Biochemist: The target is a nuclear transport factor 2 family protein from Streptomyces, possibly just one domain of it: MTTFTEQDHGDLARLVGRFFRSLDERHFDEDWARAFFTDDIRGRSPVGDSRGRPAMLRQTAEAVGRFDRTQHMATDVLSAPAPDGRTATVTWNALMTHVHRDTTLKTRGPDADPVFTVGGHWRATVRRTPDGWRFQETSVDAVWTRGEPPLLGPAADGRREPPDGRPDPARR

The starting design is a 68-residue minibinder: GVSENFLRVLKKFARSYAKDYLRAAGDASPKVKRAIVAKLVEELKRIRGSRISPEELYELVKEVVESL

A model of the two together, with the target as the first chain:
């Protein structure tokens, strides 16, 4: 049983930073999912719930892919051990900025705002594994937004068509 | 229950989606608005799962669409 230390706080802050950076780098594959999530990962967000790595992978790729580009910034990362000695809670504030695809802007017209921003609060449960900390549960609450969310439904948005019309880019 | 922030953001998103549908329809008549309410409720119901009751979702969407 390893005591929860200042090193663990730093490791968890780096996990959050790597995770958010990875959303903007957009290399979503099985290695990405294994790098961040336990096999029983559960995600909750304004856009829906996901269970397991395959669903989380698909939902993340679909949400991020509705935009031309994104920038996910995390701050105020706080963590605390759970009594079981194997998990911890992590919370952080997030500023999640998205630039719409040209197809979205064309659909909405010349006065459409190209930027959609979500100020959110993230909560996660993380688990120790032999390869480091992994997210076991994540949830995100949107505190405020500015701009318009991505198009809903089957509207064409270039090469990525949302399979069920999920609206919120800051999913979980 | 459902948080105040969740409802506020959901209403704001519903407003944006309703505007997109009205723009595509080119018609804001009561008949078109009723059709948009039905469509938007179904789309949002599928996405939101059980976090909001169907009755609360319908009332929220109806209020939003009728305000436009």
């Amino acid at each position: 049983m390893t005591t929860f230390t200042e090193q663990d706080h730093g490791d968890l802050a780096r996990l959050v930073g790597r995770f958010f950076r990875s959303l903007d780098e957009r290399h979503f594959d099985e290695d990405w999912a294994r790098a961040f999530f336990t096999d029983d990962i559960r995600g909750r967000s304004p856009v829906g719930d996901s269970r397991g790595r395959p669903a989380m992978l698909r939902q993340t790729a679909e949400a991020v892919g509705r935009f031309d580009r994104t920038q996910h910034m995390a701050t105020d990362v706080l963590s605390a051990p759970a009594p079981d000695g194997r998990t911890a809670t992590v919370t952080w504030n997030a500023l999640m900025t998205h630039v719409h695809r040209d197809t979205t802007l064309k659909t909405r017209g010349p006065d459409a705002d190209p930027v959609f921003t979500v100020g959110g609060h993230w909560r996660a449960t993380v688990r120790r594994t032999p390869d480091g900390w992994r997210f076991q549960e994540t949830s995100v609450d949107a505190v405020w937004t500015r701009g318009e969310p991505p198009l809903l439904g089957p509207a064409a948005d270039g090469r990525r068509e949302p399979p069920d019309g999920r609206p919120d880019p800051a999913r979980r | 229950g459902v948080s105040e922030n969740f409802l506020r953001v959901l209403k704001k998103f519903a407003r944006s989606y309703a505007k997109d549908y009205l723009r595509a329809a080119g018609d804001a008549s009561p008949k078109v608005k009723r059709a948009i309410v039905a469509k938007l409720v179904e789309e949002l119901k599928r996405i939101r799962g059980s976090r909001i009751s169907p009755e609360e979702l319908y009332e929220l969407v109806k209020e939003v669409v009728e305000s436009l």

Where do they meet?

Structural biologist: The binder's first helix lies along the target's strand around Ala142 and Thr145 and the loop from Glu148 to Leu152, reaching Arg108. Its second helix and the following loop meet the target's Ser45 to Val47. All structures and outcomes here are computed, not measured in experiments. Each variant is compared with the incumbent, the best design so far.

Biochemist: What does V9Y do in the first helix?

Structural biologist: It scores below the starting design. The binder's Val9 rests against the target's Ala142. Tyrosine also reaches Pro46 and Thr145, but the pose shifts, and despite new hydrogen bonds elsewhere, the binder's Lys12 and Phe13 lose hold of Thr145. The ring may be too bulky here.

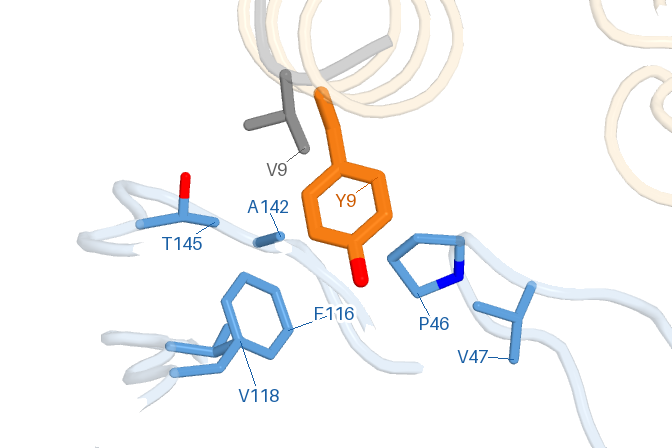
V9Y near the target's Pro46, Ala142 and Thr145, with the old side chain gray, the new one orange and target residues blue. Dashes in these pictures mark polar contacts in a single prediction; the description keeps to bonds found in a majority of the models.

Biochemist: And Y17V, further along that helix?

Structural biologist: A large predicted loss. Tyr17 lies against the target's Pro149 and Leu152, whereas the valine variant cannot be placed reliably. Presumably a short, branched side chain cannot cover that nonpolar patch.

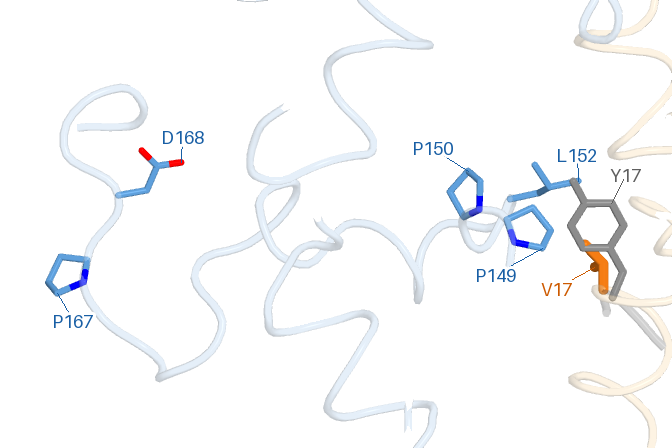
Y17V with the target's Pro149, Pro150 and Leu152.

Biochemist: What about R23Y?

Structural biologist: It comes out behind in the prediction. Arg23 only grazes the target's Thr107 and Arg108, and tyrosine just brushes Thr107. Elsewhere, the binder's Tyr17 gains a hydrogen bond and its Arg48 loses packing against the target's Pro46. The faint local contacts don't explain the loss.

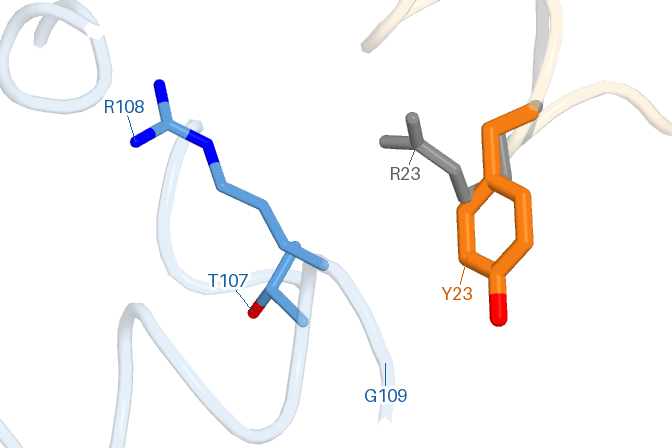
R23Y beside the target's Thr107 and Arg108.

Biochemist: How does R48Y fare in the second helix?

Structural biologist: It scores above the starting design and becomes the incumbent. Both arginine and tyrosine lie against the target's Pro46 and hydrogen-bond to its backbone, so the contacts alone don't account for the gain. A flat, less flexible ring may suit the proline better.

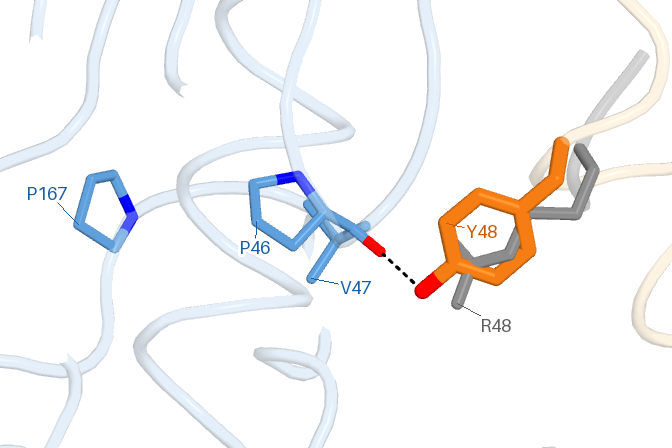
R48Y with the target's Pro46 and Val47.

Biochemist: With Tyr48 in place, what does F13L do?

Structural biologist: The prediction puts it behind. Phe13 touches the target's Phe116, Thr145 and Pro149, while leucine misses Thr145. Hydrogen bonds from the binder's Asn5 to the Ala142 backbone and from its Lys12 to the Thr145 side chain also go. The larger ring seems to help seat the helix.

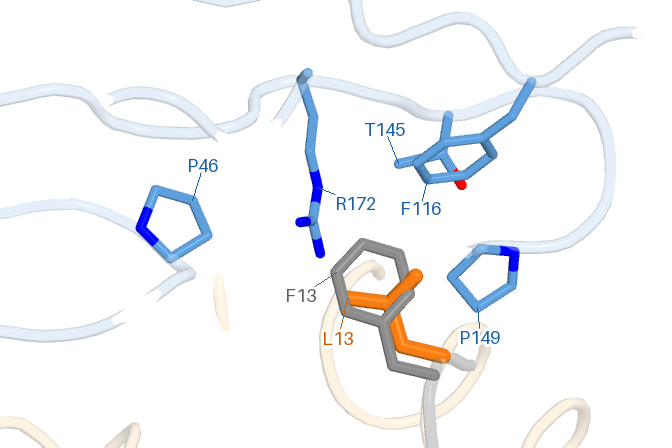
F13L among the target's Phe116, Thr145 and Pro149.

Biochemist: And the pair R23Q/S50N?

Structural biologist: It scores level with the incumbent, so neither mutation is kept. Arg23, which in the incumbent leans on the target's Arg108, gives way to a glutamine that hydrogen-bonds to the backbone of Thr107 and Arg108. In the binder's loop, asparagine preserves Ser50's hydrogen bond to the target's Asp49.

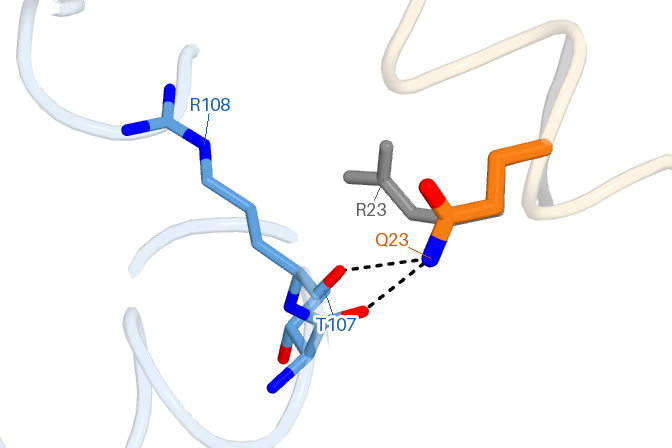
R23Q beside the target's Thr107 and Arg108.

Biochemist: What happens with D20N in the first helix?

Structural biologist: It scores far below the incumbent. Asp20 forms a salt bridge with the target's Arg108 and touches Leu151, but asparagine hardly meets either. The binder's Arg23 also leaves Arg108, and its Asn5 changes partners. Since the two side chains are similar in size, the missing negative charge is the likely cause.

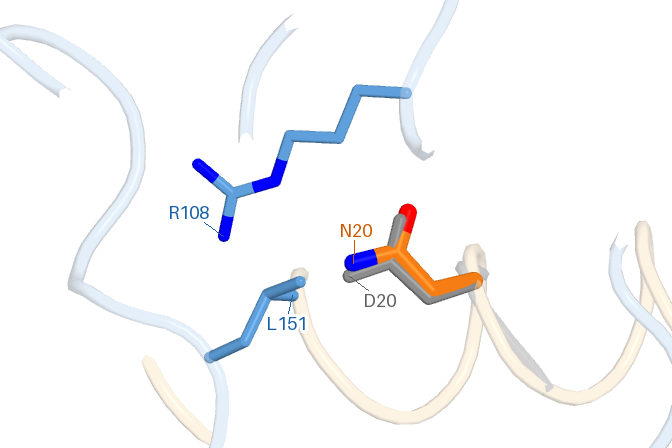
D20N with the target's Arg108 and Leu151, the old binder laid onto the new pose.

Biochemist: What about S50E in the loop?

Structural biologist: The prediction is essentially unchanged, and serine stays. Its hydrogen bond to the target's Asp49 is replaced by two negative charges close together. That should be unfavorable, so perhaps this position contributes little.

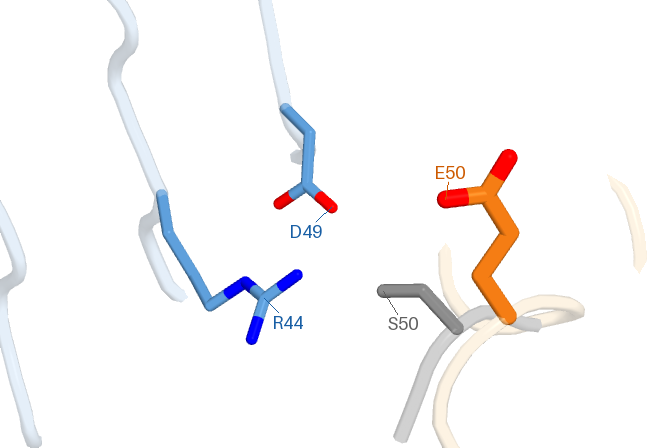
S50E near the target's Arg44 and Asp49.

Biochemist: And N5I, near the binder's N-terminus?

Structural biologist: Neither a predicted gain nor a loss, so it isn't adopted. Asn5 hydrogen-bonds to the backbone of the target's Ala142 and touches Val143. Isoleucine keeps only the Val143 contact, so the bond may be dispensable, or offset by better nonpolar packing.

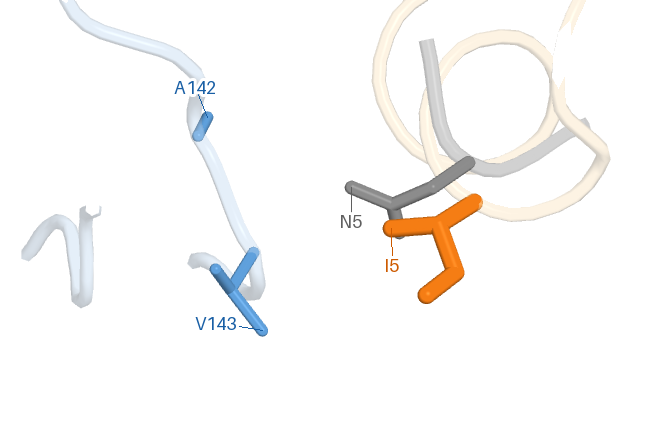
N5I with the target's Ala142 and Val143.

Biochemist: How does F13L/R51Y compare?

Structural biologist: It comes out far behind in the prediction. Leu13 again misses the target's Thr145. Tyrosine keeps Arg51's hydrogen bond to the target's Ser45 backbone and shifts its packing from the like-charged Arg44 to Ser45. The binder's Lys12 and Tyr48 each lose a hydrogen bond. The drop exceeds that of F13L alone, suggesting that R51Y adds a cost, at least in this combination.

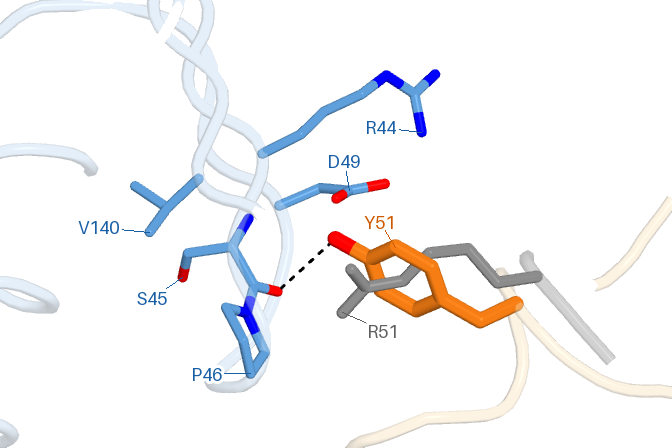
R51Y near the target's Arg44, Ser45 and Pro46.

Biochemist: What does Y17M give?

Structural biologist: It scores well below the incumbent. Tyrosine's contacts with the target's Pro149 and Leu152 give way to a complex too uncertain to interpret. Methionine is long and nonpolar, so hydrophobicity alone appears insufficient here.

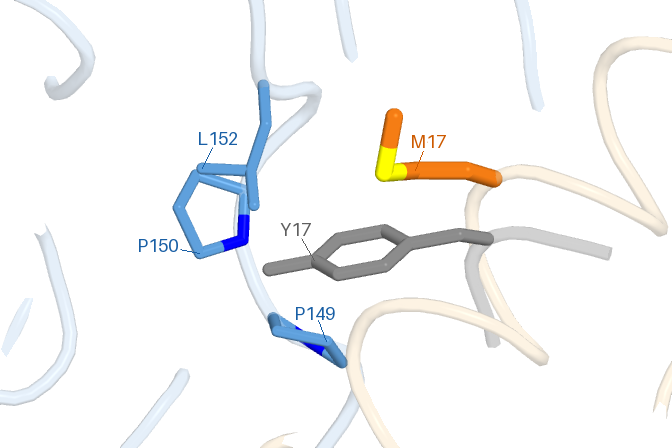
Y17M with the target's Pro149, Pro150 and Leu152.

Biochemist: And Y17F/R23L?

Structural biologist: A tie in the prediction, and the incumbent stands. Phenylalanine covers the target's Pro149 and Leu152 as tyrosine does, and leucine takes over Arg23's contact with Arg108. Unless the two effects cancel, position 17 needs its ring more than its hydroxyl.

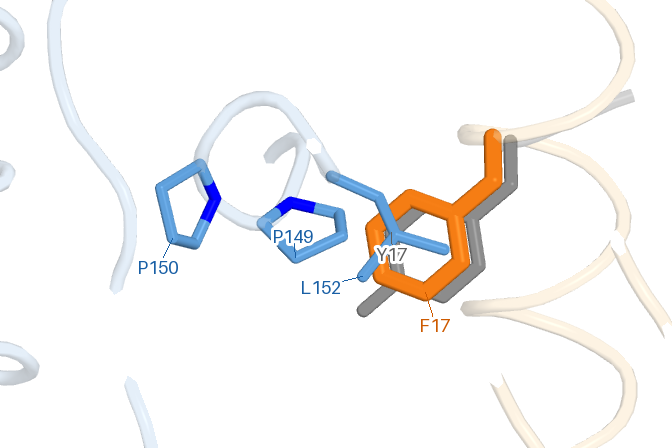
Y17F against the target's Pro149, Pro150 and Leu152.

Biochemist: What does R23Q do by itself?

Structural biologist: It scores about the same and is set aside. Packing against the target's Arg108 is traded for a hydrogen bond to the Thr107 backbone, apparently an even exchange. This also suggests that S50N makes little difference in the earlier pair.

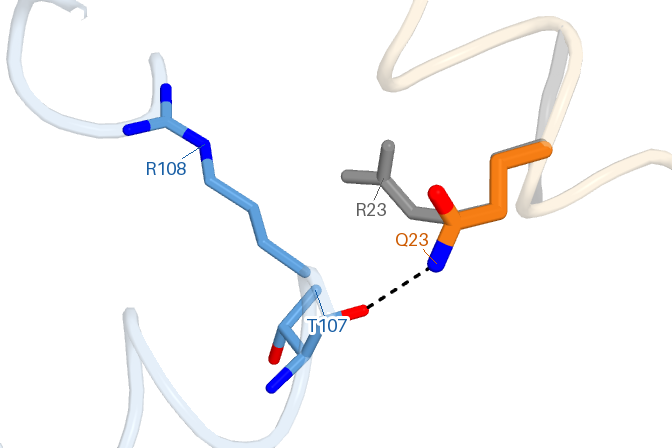
R23Q alone, beside the target's Thr107 and Arg108.

Biochemist: How about D20E?

Structural biologist: That is a predicted loss. Glutamate keeps the salt bridge to the target's Arg108, but gives up Leu151 and approaches the negatively charged Glu148. The pose shifts, and the binder's Asn5, Arg23 and Arg51 lose contacts while its Val9 and Tyr17 gain some. The loss is smaller than with asparagine, so charge seems to matter most, with length also counting.

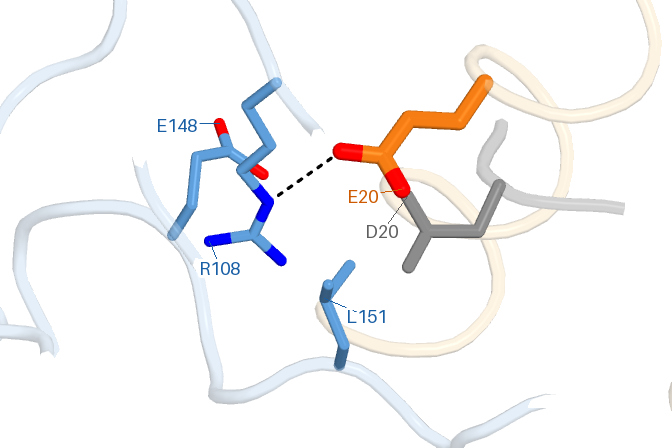
D20E among the target's Arg108, Glu148 and Leu151.

Biochemist: And Y17D?

Structural biologist: The prediction places it far behind, with no dependable binding arrangement. A short, charged side chain is probably a poor substitute for a ring against the target's nonpolar Pro149 and Leu152.

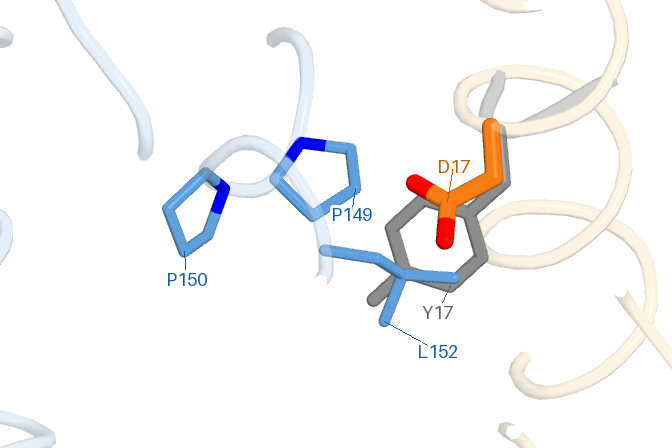
Y17D with the target's Pro149, Pro150 and Leu152, the variant laid onto the earlier design's pose.

Biochemist: What comes of V9I/S16T, both in the first helix?

Structural biologist: A predicted gain, and both mutations join Tyr48 in the new incumbent. Isoleucine keeps Val9's contact with the target's Ala142. Threonine retains Ser16's hydrogen bond to the target's Glu148 and its contact with Pro149, and adds packing against Glu148. The binder's Arg51 loses its bond to Ser45. Each mutation adds one carbon and may tighten the fit, but neither can be credited separately.

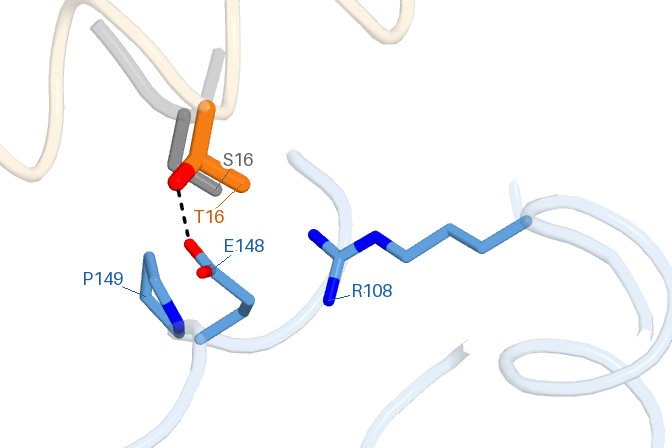
S16T near the target's Arg108, Glu148 and Pro149.

Biochemist: And Y17W?

Structural biologist: It comes out ahead in the prediction and is kept. Tryptophan preserves the contacts with the target's Pro149 and Leu152 and adds a hydrogen bond to the Pro150 backbone, while the binder's Arg51 regains its bond to Ser45. Tyrosine also reaches that Pro150 backbone in several losing variants, so the bond is no guarantee, and the broader ring may contribute too.

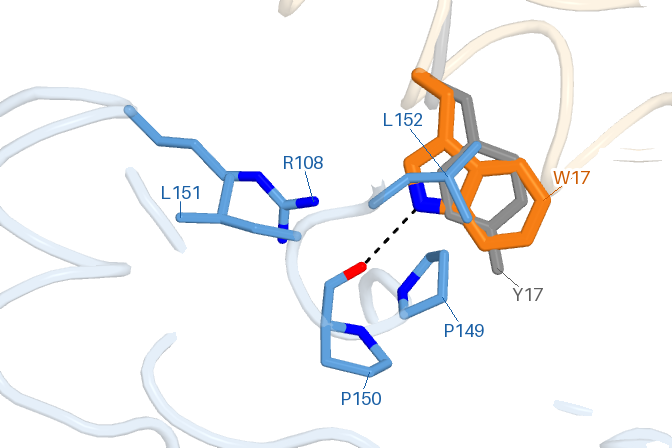
Y17W with the target's Pro149, Pro150, Leu151 and Leu152.

Biochemist: Which design is best overall?

Structural biologist: The one carrying V9I/S16T/Y17W/R48Y, which scores far above the start and has a confidently predicted interface: GVSENFLRILKKFARTWAKDYLRAAGDASPKVKRAIVAKLVEELKRIYGSRISPEELYELVKEVVESL

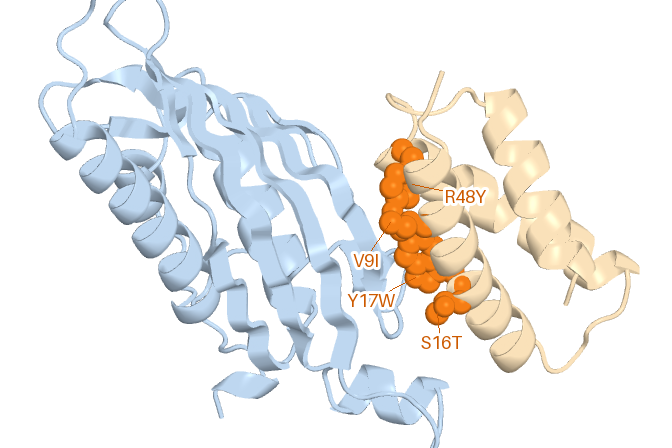
The final complex, with the target pale blue, the binder pale orange and side chains that differ from the start as orange spheres.

Biochemist: So what does this target want from a binder?

Structural biologist: The predictions favor an aromatic ring at binder position 17, preferably tryptophan, over the target's Pro149 and Leu152. They favor aspartate at 20 opposite the target's Arg108, phenylalanine at 13 across Phe116, Thr145 and Pro149, and tyrosine at 48 against Pro46. Isoleucine at 9 and threonine at 16 are favored as a pair, and the hydrogen bonds from the binder's Lys12 to Thr145 look worth preserving.

Binder positions 5, 23 and 50 are more forgiving, though tyrosine at 23 scores below arginine. The predictions argue most strongly against valine, methionine or aspartate at 17, removing the charge at 20, and combining Leu13 with Tyr51. They also disfavor a longer acid at 20, leucine alone at 13 and a bulky ring at 9.